# Designing a nanobody against a Fagaceae cystatin domain

The target was a cystatin domain-containing protein from Fagaceae.

Target sequence: MKAQKYCYYLFLLTLLILPIYATDFGGKPGVRGKHGWKPIKNIKDPYVKGIADFALFESNKRLHFNLLFEGVLRGQTRSSNGTYFRLVVAAKNGAHIRNYRTVVFEQPWADLRKLVYLIAFKKH

Starting nanobody, numbered sequentially along its chain: QVQLVESGGALVQPGGSLRLSCAASGFIFSSSDMRWYRQAPGKEREWVAYIMYDGDETSYEDSVKGRFTISRDDARNTVYLQMNSLKPEDTAVYYCAKKDWVLGGRTSTSWGQGTQVTVSS

All structures and outcomes here were computed, so statements about binding describe predicted interface quality, untested by experiment.

## Mutant 1: M52Q/E57Q

M52Q/E57Q, in CDR2, improved predicted binding and was carried forward. The binder's Met52 had packed against the target's strand residues Thr83 and Phe85, which Gln52 only grazed. Gln57 exchanged the glutamate's hydrogen bond to target Ser79 for bonds to Thr83 and the Gly82 backbone. Amides both donate and accept hydrogen bonds, which may suit this polar patch, though neither mutation could be credited alone.

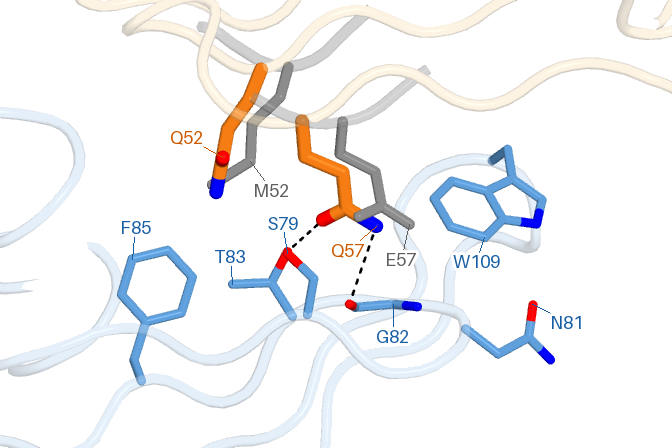
M52Q/E57Q, with old side chains in gray, new ones in orange and target residues, including Ser79, Gly82, Thr83 and Phe85, in blue. Only one of the repeated predictions is pictured each time, with dashes for its possible hydrogen bonds; some don't hold up in repeat predictions, and the text doesn't count them.

## Mutant 2: S31K

S31K made the nanobody far less likely to bind, by the model. In CDR1, Ser31 had hydrogen-bonded to target Asp45 and rested against Pro46 at the start of a helix. The mutant could not be placed reliably. Lysine might have complemented the aspartate's charge, but was probably too long for this spot.

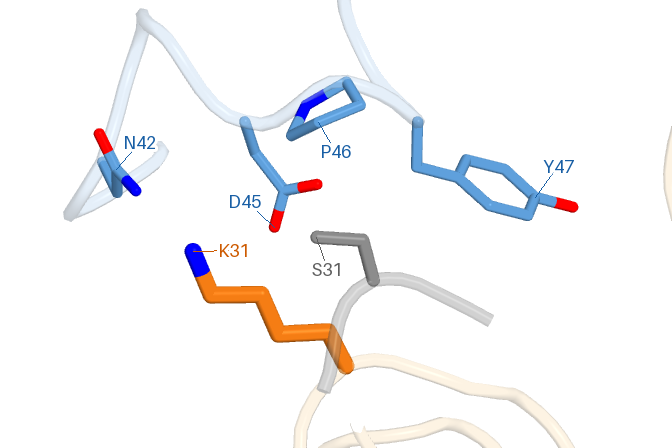
S31K beside target Asp45, Pro46 and Tyr47.

## Mutant 3: S30T/Y53P

With S30T/Y53P, predicted affinity decreased sharply. The binder's Ser30 had only brushed target Asp45, whereas Tyr53 in CDR2 had lain against target Asp45 and Tyr47. No dependable binding mode emerged for the mutant. Proline removes the aromatic ring and constrains the backbone, making it the likelier cause, although it was not tested alone.

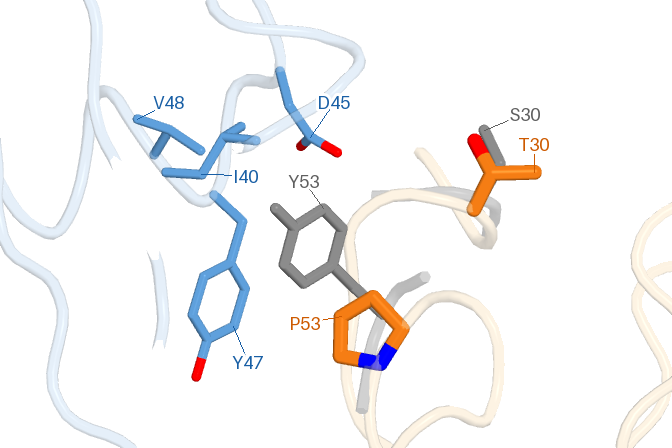
S30T/Y53P near target Ile40, Asp45, Tyr47 and Val48.

## Mutant 4: S31Y/Y53D

S31Y/Y53D was computed to be highly unfavorable. The original residues had together covered target Asp45, Pro46 and Tyr47, and without them the nanobody's placement was uncertain. Crowding by the new tyrosine, or repulsion between the new aspartate and target Asp45, could have been responsible.

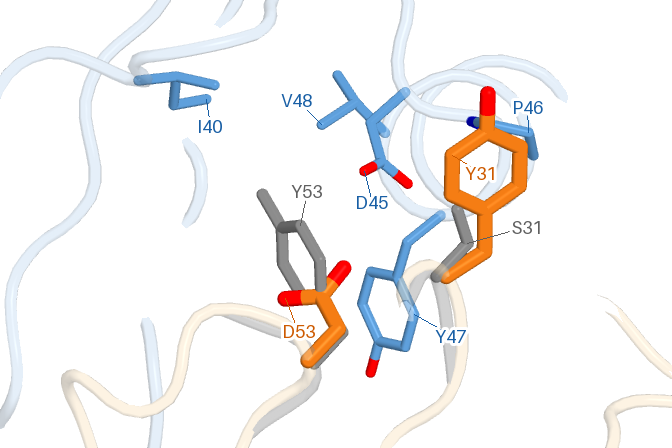
S31Y/Y53D laid onto the earlier design's pose, with target Asp45, Pro46 and Tyr47.

## Mutant 5: S31G

Predicted affinity was lower with S31G. Glycine lost the hydrogen bond to target Asp45 and only skimmed that residue, Pro46 and Tyr47. Since glycine adds no bulk, this suggested that the serine hydroxyl itself contributed, although a more flexible loop might also have mattered.

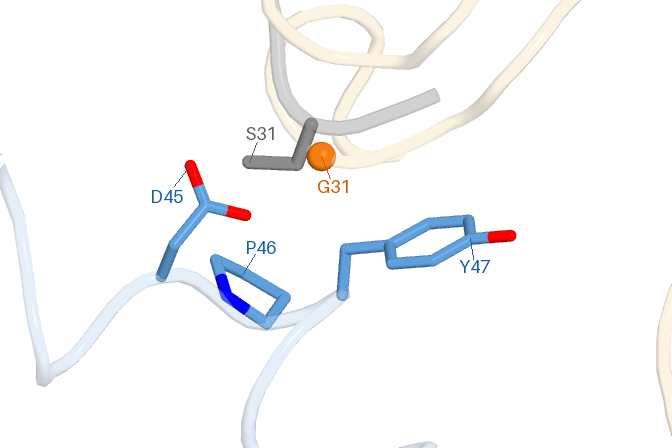
S31G next to target Asp45, Pro46 and Tyr47.

## Mutant 6: D33I/Y50I

D33I/Y50I left predicted binding essentially unchanged, and mutant 1 remained the best design so far. Asp33 in CDR1 had hydrogen-bonded to target Tyr47 while sitting near the like-charged Glu106; Ile33 instead packed against target Tyr47 and Pro108. In CDR2, Ile50 kept the tyrosine's contacts with target Pro108 and Trp109. Elsewhere, binder Arg35 gained a salt bridge to target Asp111, and binder Gln57 lost its bond to the Gly82 backbone. The gains and losses may have cancelled.

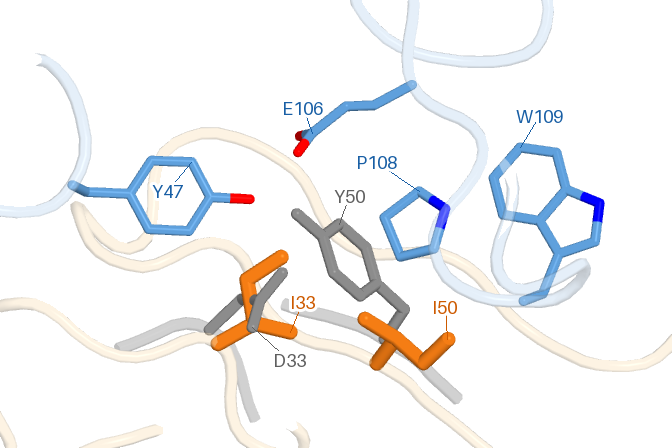
D33I/Y50I with target Tyr47, Glu106, Pro108 and Trp109.

## Mutant 7: V102L/L103R

Predicted affinity increased with V102L/L103R, and both CDR3 mutations were kept. Neither valine nor leucine at position 102 touched the target consistently, and Arg103 lay against the target's helical Phe57, as Leu103 had. Arginine can pack against an aromatic ring, but the contacts did not explain the gain.

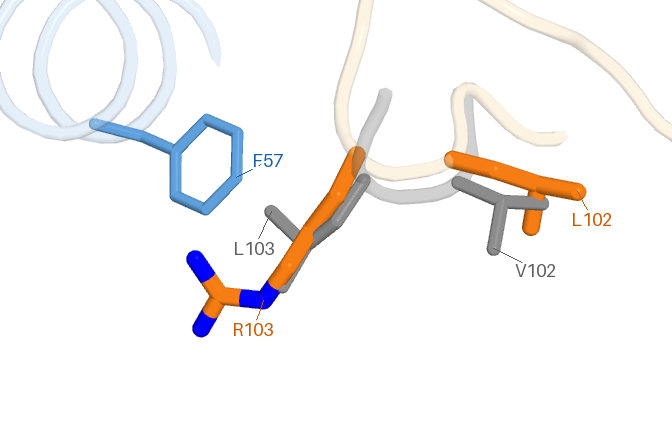
V102L/L103R with target Phe57.

## Mutant 8: D54N

D54N was computed to be favorable, giving a new best design so far. This CDR2 position made no lasting target contact before or after. Nearby, binder Asp56 stopped packing against target Lys38, although a salt bridge linked the two in the new design. Removing a negative charge may have helped near the target's Asp45, but the contacts offered no direct explanation.

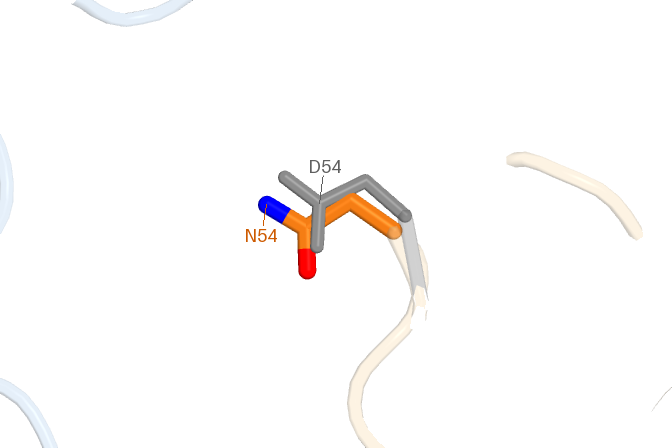
D54N, with no target residue close enough to be drawn.

## Mutant 9: Y53W/T107Y

Y53W/T107Y greatly reduced predicted binding. Trp53 kept the tyrosine's contact with target Tyr47 and reached Phe85, but left Asp45. In CDR3, Tyr107 packed against target Asp111 as threonine had, and added a hydrogen bond. The lost Asp45 contact or the extra bulk at either site may have outweighed that bond.

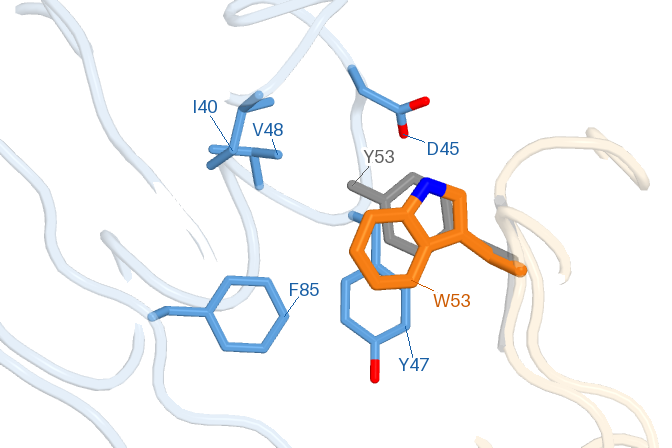
Y53W among target Asp45, Tyr47 and Phe85.

## Mutant 10: S31T

S31T decreased predicted affinity. Threonine packed against target Asp45 and Pro46 but did not reproduce serine's hydrogen bond to Asp45. Its extra methyl group may have turned the hydroxyl away, which would fit the loss seen when glycine removed the same bond.

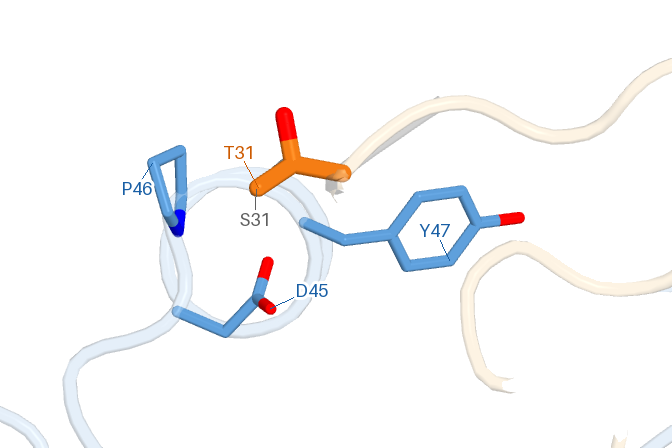
S31T alongside target Asp45, Pro46 and Tyr47.

## Mutant 11: K99N/R103L

Predicted affinity stayed about level with K99N/R103L, and this CDR3 pair was not adopted. Lys99 had packed against target Asp111 and formed a salt bridge with it, whereas Asn99 made no persistent contact. Binder Arg35 picked up a salt bridge to Asp111, perhaps compensating. Leu103 retained the contact with target Phe57 and also touched target Asp53.

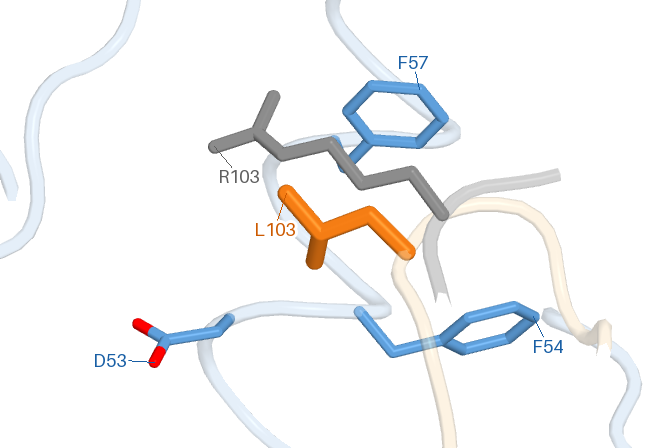
R103L near target Asp53, Phe54 and Phe57.

## Mutant 12: R103N

The R103N mutant was about as likely to bind as the best design so far, by the model, and was set aside. Asparagine met target Phe57 as arginine had, suggesting that this contact needed neither a positive charge nor a long side chain.

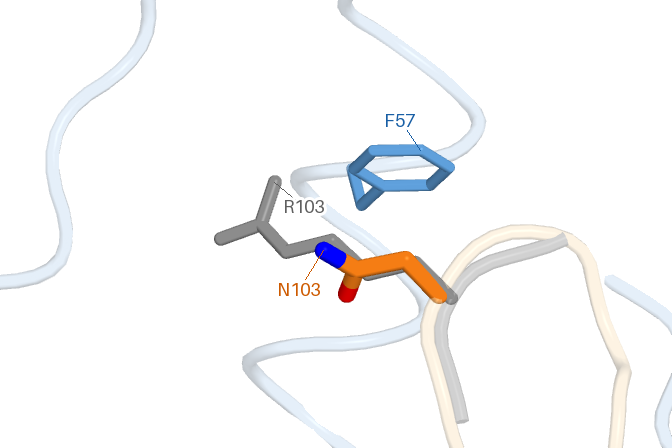
R103N beside target Phe57.

## Mutant 13: S31F/D56T

Predicted affinity was far lower for S31F/D56T. Ser31 had supplied a hydrogen bond to target Asp45, and Asp56 in CDR2 a salt bridge to target Lys38. Neither replacement could offer the same chemistry, and the model found no convincing complex. This echoed the other large residues at position 31, though D56T may have shared the cost.

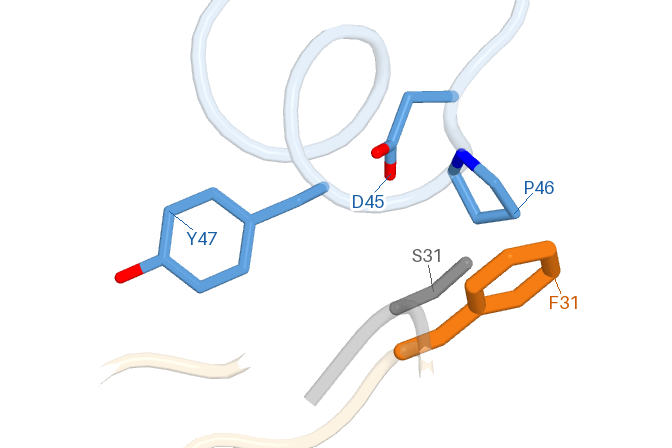
S31F with target Asp45, Pro46 and Tyr47.

## Mutant 14: R103L

R103L alone left predicted binding much the same, so arginine stayed. Both side chains rested against target Phe57. Because restoring the starting leucine made so little difference, the gain in mutant 7 may have owed more to V102L, perhaps through the shape of CDR3, although this comparison was made with Asn54 present.

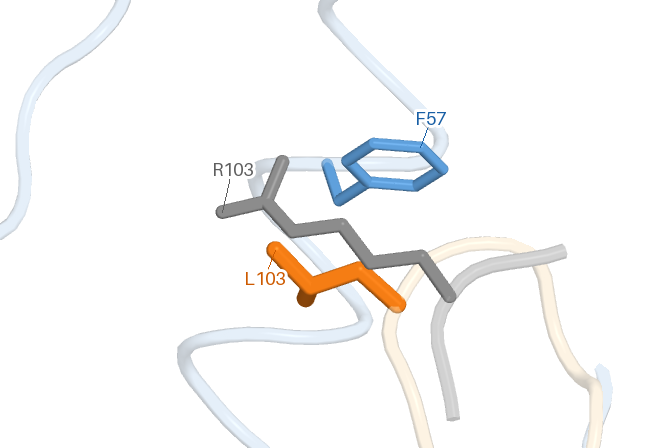
R103L next to target Phe57.

## Mutant 15: Q57H/W101Q

Q57H/W101Q was computed to be strongly unfavorable. Trp101 in CDR3 had spread across target Pro108, Asp111, Leu112 and Arg113, while Gln101 offered only a hydrogen bond to Arg113. Binder Gln57, which by now hydrogen-bonded to target Ser79 and touched Gly82, gave way to a histidine lying against target Trp109. Binder Thr107 also lost contact with Asp111. Removing the broad indole surface was a plausible cause, but the two mutations were not separated.

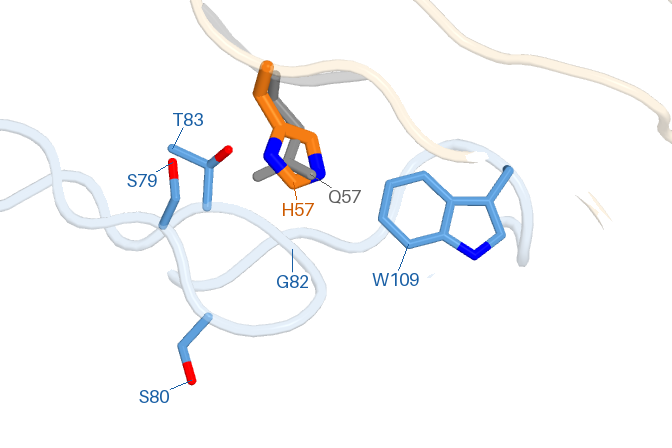
Q57H near target Ser79, Gly82, Thr83 and Trp109.

## Mutant 16: Y53F/S59I

With Y53F/S59I, predicted binding was much reduced. Phe53 kept the tyrosine's packing against target Asp45 and Tyr47 and added Phe85, while Ile59, also in CDR2, touched target Trp109 as serine had. Each mutation removed a hydroxyl, but the contacts did not account for so large a loss.

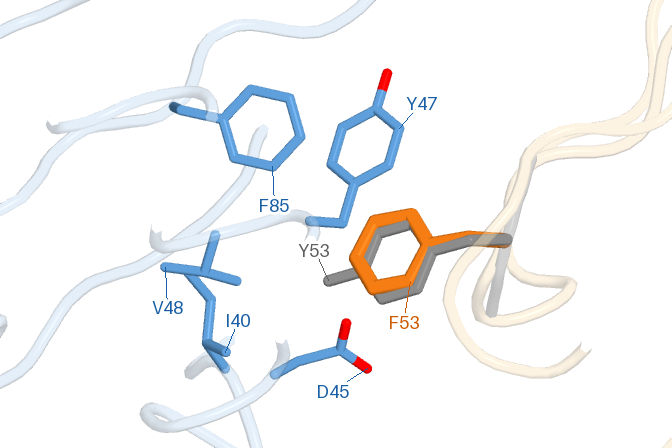
Y53F among target Asp45, Tyr47 and Phe85.

## The final design

The best design overall was mutant 8, carrying M52Q/D54N/E57Q/V102L/L103R. Its predicted affinity was far higher than the starting nanobody's, and its interface was modelled with moderate confidence.

Final sequence: QVQLVESGGALVQPGGSLRLSCAASGFIFSSSDMRWYRQAPGKEREWVAYIQYNGDQTSYEDSVKGRFTISRDDARNTVYLQMNSLKPEDTAVYYCAKKDWLRGGRTSTSWGQGTQVTVSS

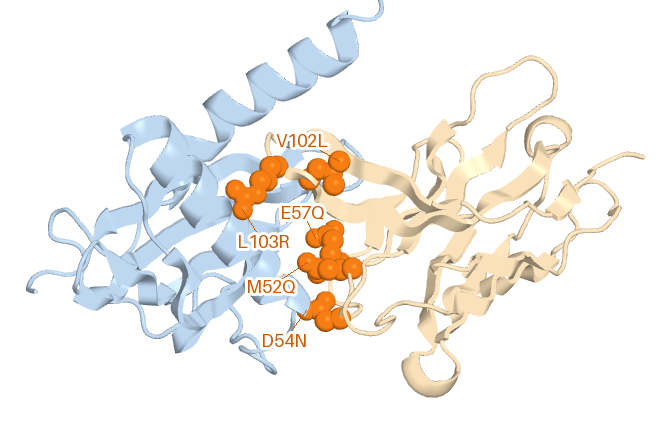
The whole final complex, with the target in pale blue, the binder in pale orange and side chains that differ from the start as orange spheres.

## What the predictions favored

Around the target's Asp45, Pro46 and Tyr47, the predictions favored a small hydrogen-bonding serine at binder position 31 and a tyrosine at 53. Along the target's stretch from Pro108 to Arg113, the best design relied on broad packing from binder Trp101, Tyr50 and framework Trp47. It also placed Lys99 beside target Asp111, a role that binder Arg35 seemed able to take over.

In CDR2, neutral amides were preferred: Gln52 and Gln57, which ended up hydrogen-bonded to target Thr83 and Ser79 respectively, and Asn54, which lay off the interface. Binder Asp56 paired with target Lys38. Opposite target Phe57, position 103 accepted leucine, arginine or asparagine, all with Leu102 alongside.

The clearest thing to avoid was replacing Ser31, even with glycine or threonine. Every mutant that replaced Tyr53 or Trp101 also had much lower predicted affinity, so both are best kept, with the caveat that each was changed only together with another residue.